The target is an antitoxin from Pseudonocardiaceae: MAKLLRKLTVVAGAAGAARQYVKKNPDKVNRVAEQAGRFINKRTKGKYHGKVDDAIRKVQTATDKVARS

The starting nanobody, numbered sequentially along its chain, is: QVQLVESGGGLVQAGGSLRLSCAASGNSFRIQEAGWYRQTPGSQRELVATIDAENGNYAGNTNYVDSVKGRFTISGDNAKNTVYLQMSSLKPEDTAVYYCNLFAKPSSRSYARYYWGQGTQVTVSS

All structures and outcomes here are computed predictions; none comes from an experiment.

The binder's Tyr114, in CDR3, packs against target Arg38, His49 and Ile56 and hydrogen-bonds to Asn41. What does Tyr114Val do?

Prediction: The modelled interface deteriorates, and the mutant has no reliable binding position. Valine probably lacks the reach for these contacts, and its side chain cannot hydrogen-bond.

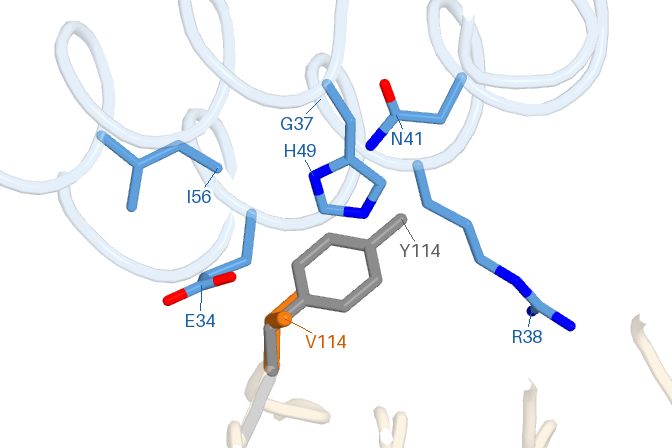
Tyr114Val near target Arg38, Asn41 and His49, with the old side chain gray, the new one orange and target residues blue. Here and below, any dashes link polar atoms that lie close in one sampled model; the description keeps to bonds found in a majority of the models.

Also in CDR3, Phe103 lies against target Glu34 and Arg38. How does Phe103Ala fare?

Prediction: The modelled interface deteriorates, leaving the docking uncertain. A lone methyl group is probably too short to engage these long side chains.

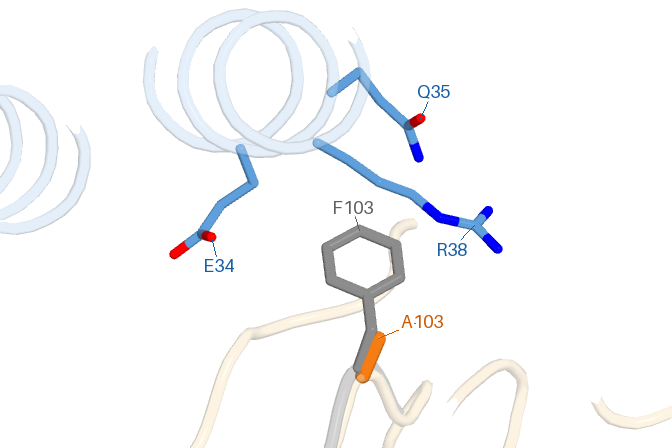
Phe103Ala beside target Glu34 and Arg38.

What if Tyr114Leu replaces the binder ring that meets target Arg38, Asn41, His49 and Ile56?

Prediction: Again the modelled interface deteriorates, with no dependable placement. Leucine is longer than valine, but hydrophobic bulk alone appears insufficient.

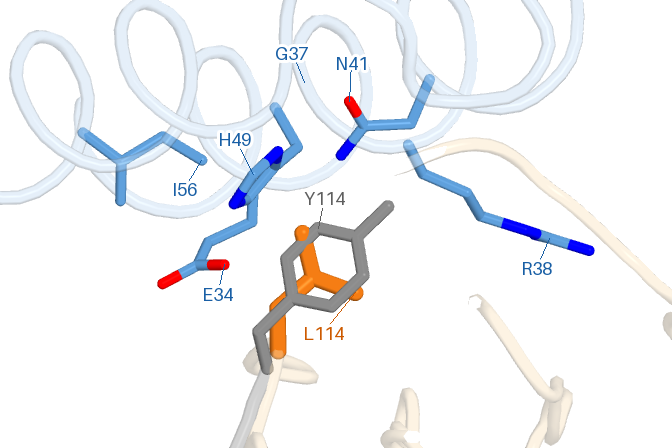
Tyr114Leu near target Asn41, His49 and Ile56.

Glu33, in CDR1, forms salt bridges with target Arg38 and Lys42. What follows from Glu33Asp?

Prediction: The modelled interface deteriorates and the mutant's position is unresolved. Aspartate keeps the charge but is one carbon shorter, so reach probably matters.

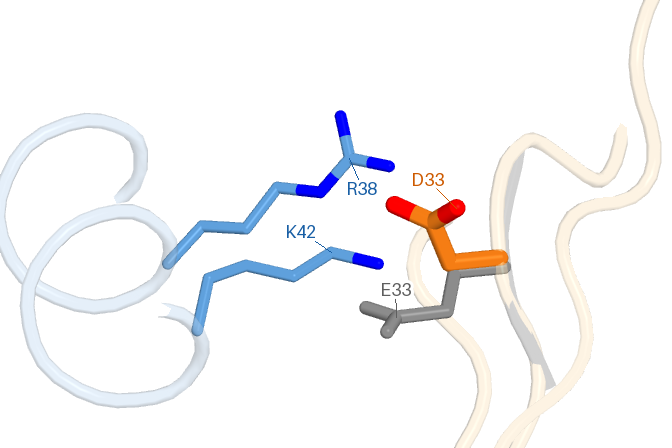
Glu33Asp with target Arg38 and Lys42.

In CDR3, Ala112 grazes target Glu34, while Tyr114 bonds to target Asn41 and packs nearby. What is the effect of Ala112Leu + Tyr114Asn?

Prediction: With this pair the modelled interface deteriorates, and no clear arrangement emerges. Losing the ring is a plausible cause, though leucine may contribute.

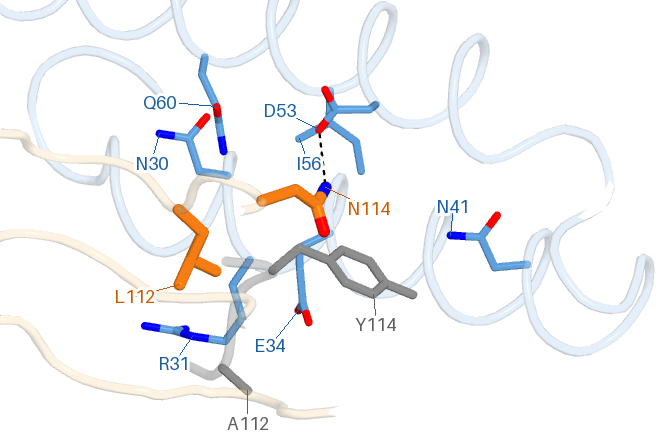
Ala112Leu + Tyr114Asn near target Glu34, Asn41 and Ile56.

Gln32, in CDR1, only brushes target Arg38, and Lys105, in CDR3, has no lasting target contact. What does Gln32Tyr + Lys105Arg do?

Prediction: The modelled interface improves, and this mutant becomes the working design. Tyr32 makes a backbone hydrogen bond to target Arg38, while Arg105 has no stable partner. Binder Glu33 gains packing and Asp52 a salt bridge with that same Arg38. Binder Tyr111 trades target Arg31 and Glu34 for Gln60, and binder Arg113 leaves Glu34. Closer engagement of Arg38 may explain the gain, but neither replacement can be credited alone.

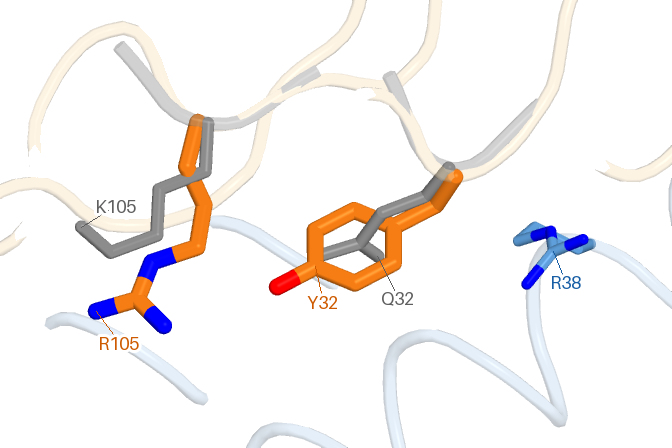
Gln32Tyr + Lys105Arg with target Arg38.

Binder Tyr114 now packs against target His49 and Asp53, still hydrogen-bonding to Asn41. What happens with Tyr114Phe?

Prediction: The modelled interface deteriorates sharply, with no trustworthy docking. Only the hydroxyl is removed, suggesting that the ring needs its polar tip, probably for Asn41.

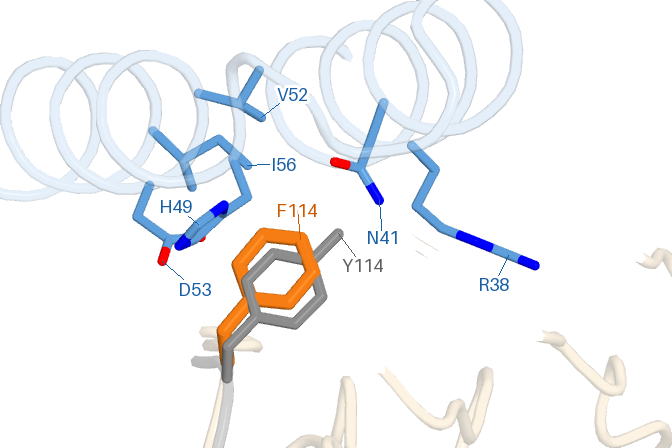
Tyr114Phe near target Asn41, His49 and Asp53.

In CDR3, Phe103 rests on target Glu34 and Arg38, while Tyr111 meets target Asn30 and Gln60 and hydrogen-bonds to Asp64. How does Phe103Glu + Tyr111Thr fare?

Prediction: A large deterioration of the modelled interface follows, and placement is uncertain. Target Glu34 may repel the new glutamate, or threonine may fall short of tyrosine's partners.

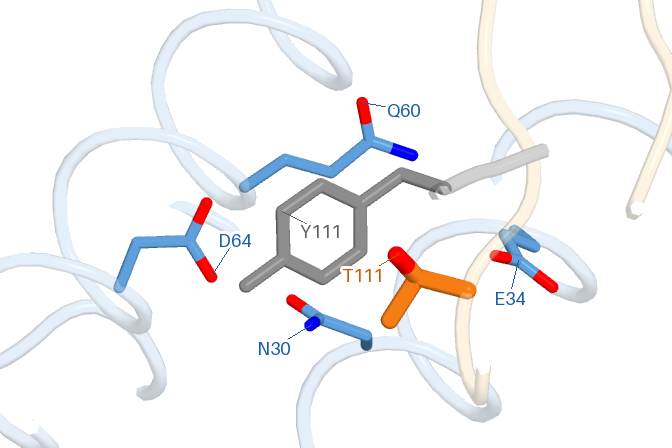
Tyr111Thr near target Asn30, Gln60 and Asp64.

Ser108, in CDR3, makes no consistent contact with the target. What comes of Ser108Gly?

Prediction: The modelled interface improves, and the replacement joins the working design. Gly108 also stays clear of the target, but binder Ala112 gains a backbone hydrogen bond to target Glu34. Glycine's flexibility may let the loop settle more favorably.

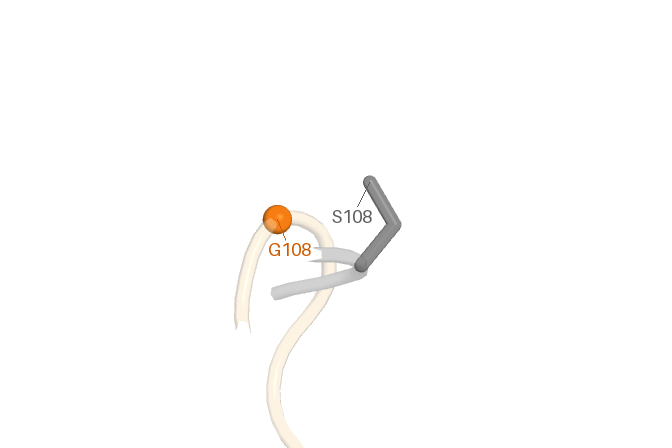
Ser108Gly, with no target residue close enough to draw.

Further along CDR3, Ser110 skims target Asp27 and Tyr111 leans on target Gln60. What does Ser110Arg + Tyr111Arg do?

Prediction: The modelled interface deteriorates greatly, and the mutant finds no definite position. Despite nearby acidic residues, added positive charge may suit this arginine-rich target poorly; losing the ring could also be responsible.

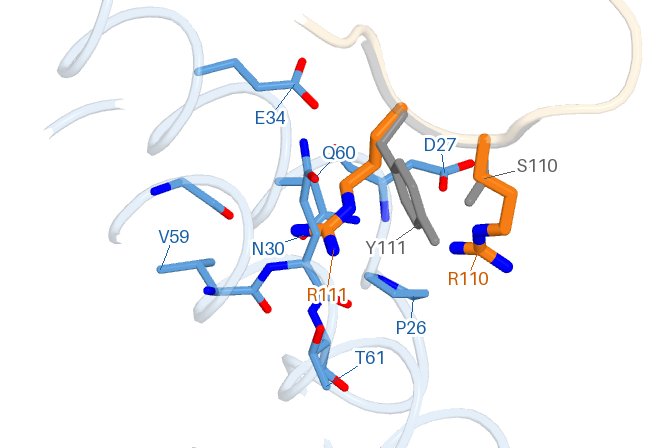
Ser110Arg + Tyr111Arg near target Asp27, Asn30 and Gln60.

Arg30, in CDR1, has no regular target partner, and Phe103, in CDR3, packs against target Glu34 and Arg38. What results from Arg30Ile + Phe103Gln?

Prediction: Here the modelled interface improves, and both replacements enter the working design. Ile30 makes no lasting contact. Gln103 hydrogen-bonds to the backbone of target Glu34 and to Arg38, against which it also packs. Binder Tyr32, Asn63 and Ala112 gain packing on target Arg38, Lys42 and Glu34, respectively. Arg38 loses its backbone bond with binder Tyr32 and its salt bridges with Glu33 and Asp52. A neutral amide plausibly suits a spot between opposite charges, though removing the binder's Arg30 may help too.

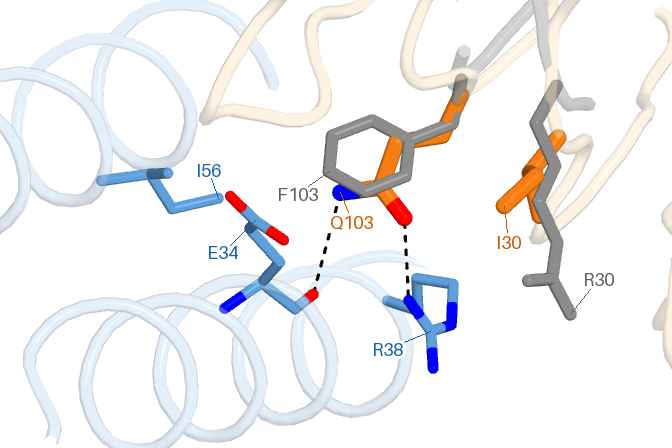
Arg30Ile + Phe103Gln with target Glu34 and Arg38.

Asp52, in CDR2, forms a salt bridge with target Lys42. Arg113, in CDR3, hydrogen-bonds to target Gln60 and lies against the like-charged Arg57. What about Asp52Lys + Arg113Tyr?

Prediction: The modelled interface deteriorates severely, without a credible docking. Lysine facing Lys42 would turn attraction into repulsion, although the tyrosine's share is unknown.

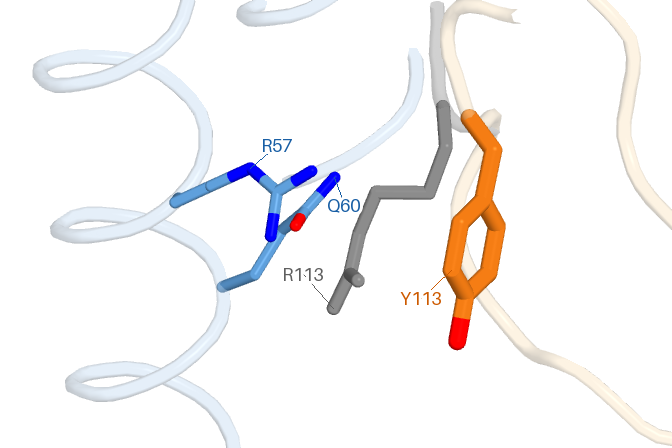
Arg113Tyr beside target Arg57 and Gln60.

Ser28, in CDR1, has no persistent target contact. What is the effect of Ser28Thr?

Prediction: The modelled interface is essentially unchanged, and the working design keeps serine. Threonine makes no lasting contact either, so its extra methyl seems immaterial.

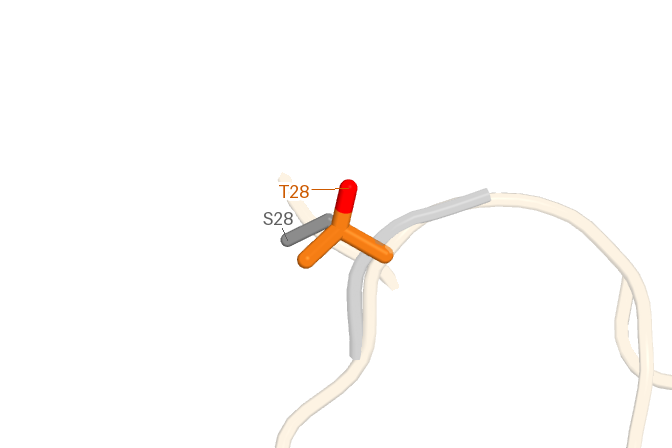
Ser28Thr, with no target residue near enough to show.

Neither Ser28 nor its CDR1 neighbor Ile31 consistently touches the target. How does Ser28Thr + Ile31Val fare?

Prediction: The modelled interface deteriorates markedly, and the docking becomes unreliable. Since Ser28Thr alone was neutral, suspicion falls on valine, though the contacts offer no explanation.

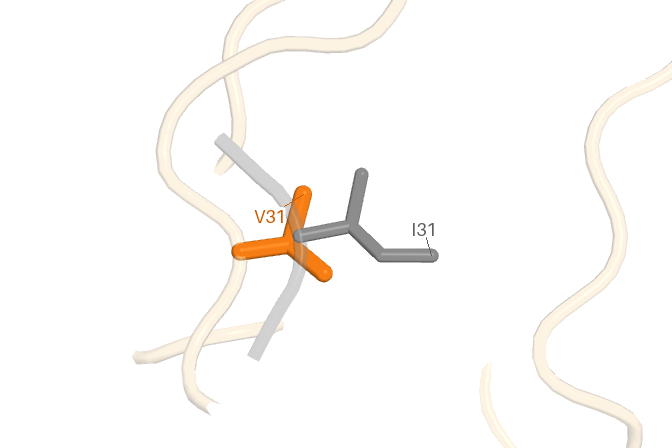
Ile31Val, with no target residue in drawing range.

The binder's Tyr32 now packs against target Arg31 and Arg38. What does Tyr32Lys do?

Prediction: This mutant has no settled position, and its modelled interface deteriorates steeply. An aromatic ring can lie against arginines, whereas lysine probably repels them.

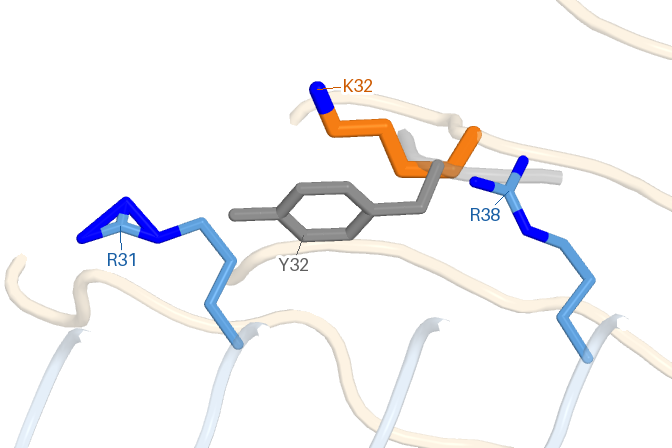
Tyr32Lys with target Arg31 and Arg38.

Binder Glu33 touches target Arg38 and pairs with Lys42, while binder Tyr114 meets target Asn41, His49 and Asp53. What follows from Glu33Arg + Tyr114Arg?

Prediction: The modelled interface deteriorates drastically, with no convincing placement. Charge reversal beside Lys42 and loss of the tyrosine are both plausible causes.

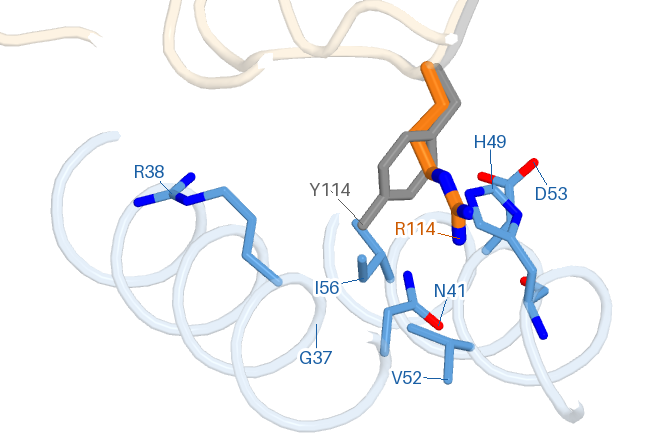
Tyr114Arg near target Asn41, His49 and Asp53.

Ile31, in CDR1, has no stable contact with the target. What happens with Ile31Val alone?

Prediction: The modelled interface deteriorates sharply and the binding position is unclear, so this replacement suffices without Ser28Thr. Target contacts do not explain it; isoleucine may support the loop carrying Tyr32 and Glu33.

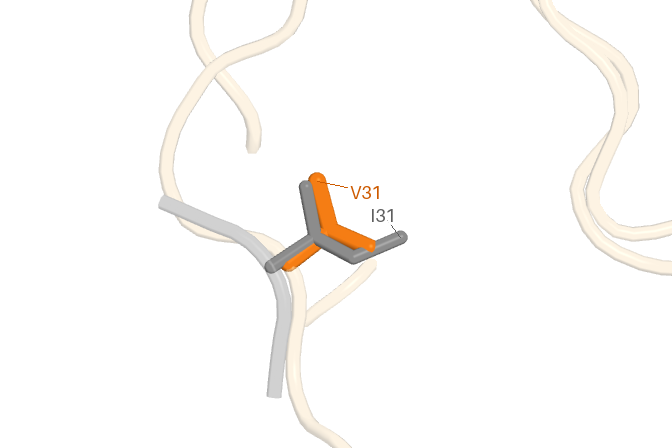
Ile31Val, with no target residue close enough to include.

Tyr32, in CDR1, rests against target Arg31 and Arg38, and Asn101, in CDR3, grazes target His49. What does Tyr32Phe + Asn101His do?

Prediction: The modelled interface deteriorates greatly. Phe32 keeps Arg38 but loses Arg31, and His101 still only grazes His49. Binder Tyr37 gains contact with target Gly46, while binder Asn63 loses target Lys42. The missing hydroxyl or the bulkier histidine could be responsible.

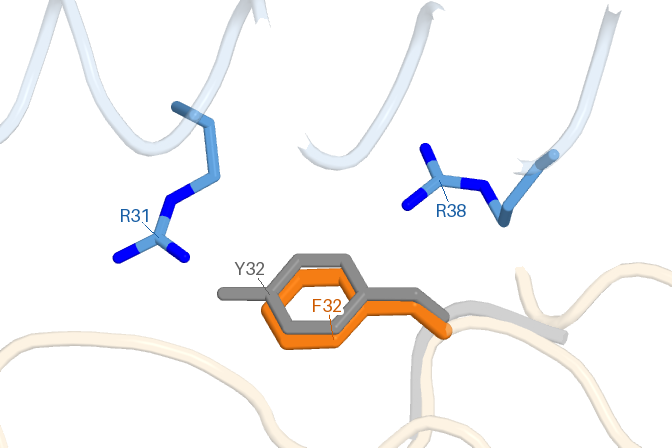
Tyr32Phe with target Arg31 and Arg38.

The best design overall carries Arg30Ile + Gln32Tyr + Phe103Gln + Lys105Arg + Ser108Gly. Its modelled interface improves greatly on the starting one, though it is predicted with only moderate confidence.

Its sequence is: QVQLVESGGGLVQAGGSLRLSCAASGNSFIIYEAGWYRQTPGSQRELVATIDAENGNYAGNTNYVDSVKGRFTISGDNAKNTVYLQMSSLKPEDTAVYYCNLQARPSGRSYARYYWGQGTQVTVSS

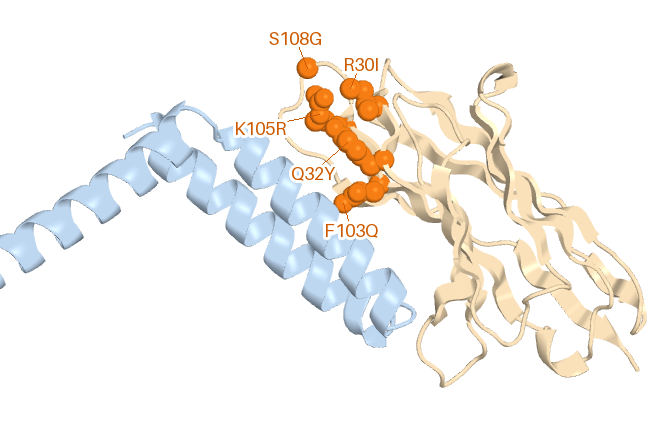
The final complex, with the target pale blue, the binder pale orange and side chains that differ from the start as orange spheres.

The predictions favor a binder that meets the target's basic patch with acidic, aromatic and neutral polar side chains. Binder Glu33 and Asp52 pair with target Lys42, and position 33 needs glutamate's length. Tyr32 lies against target Arg31 and Arg38, and Gln103 hydrogen-bonds to target Glu34 and Arg38, though each arrived with another replacement. Position 114 calls for tyrosine, with both ring and hydroxyl, at target Asn41, His49 and Asp53.

Binder Tyr111, Ala112 and Arg113 add hydrogen bonds to target Asp64, Glu34 and Gln60. Framework Tyr37 and Trp116 pack on target His49, and Leu47 and Val65 on target Lys45, although these were never varied. Away from the target, the predictions favor isoleucine at binder position 31 and glycine at 108. They argue against new positive charge facing the basic patch, trimming position 103 to alanine, and assuming that a conservative replacement is harmless.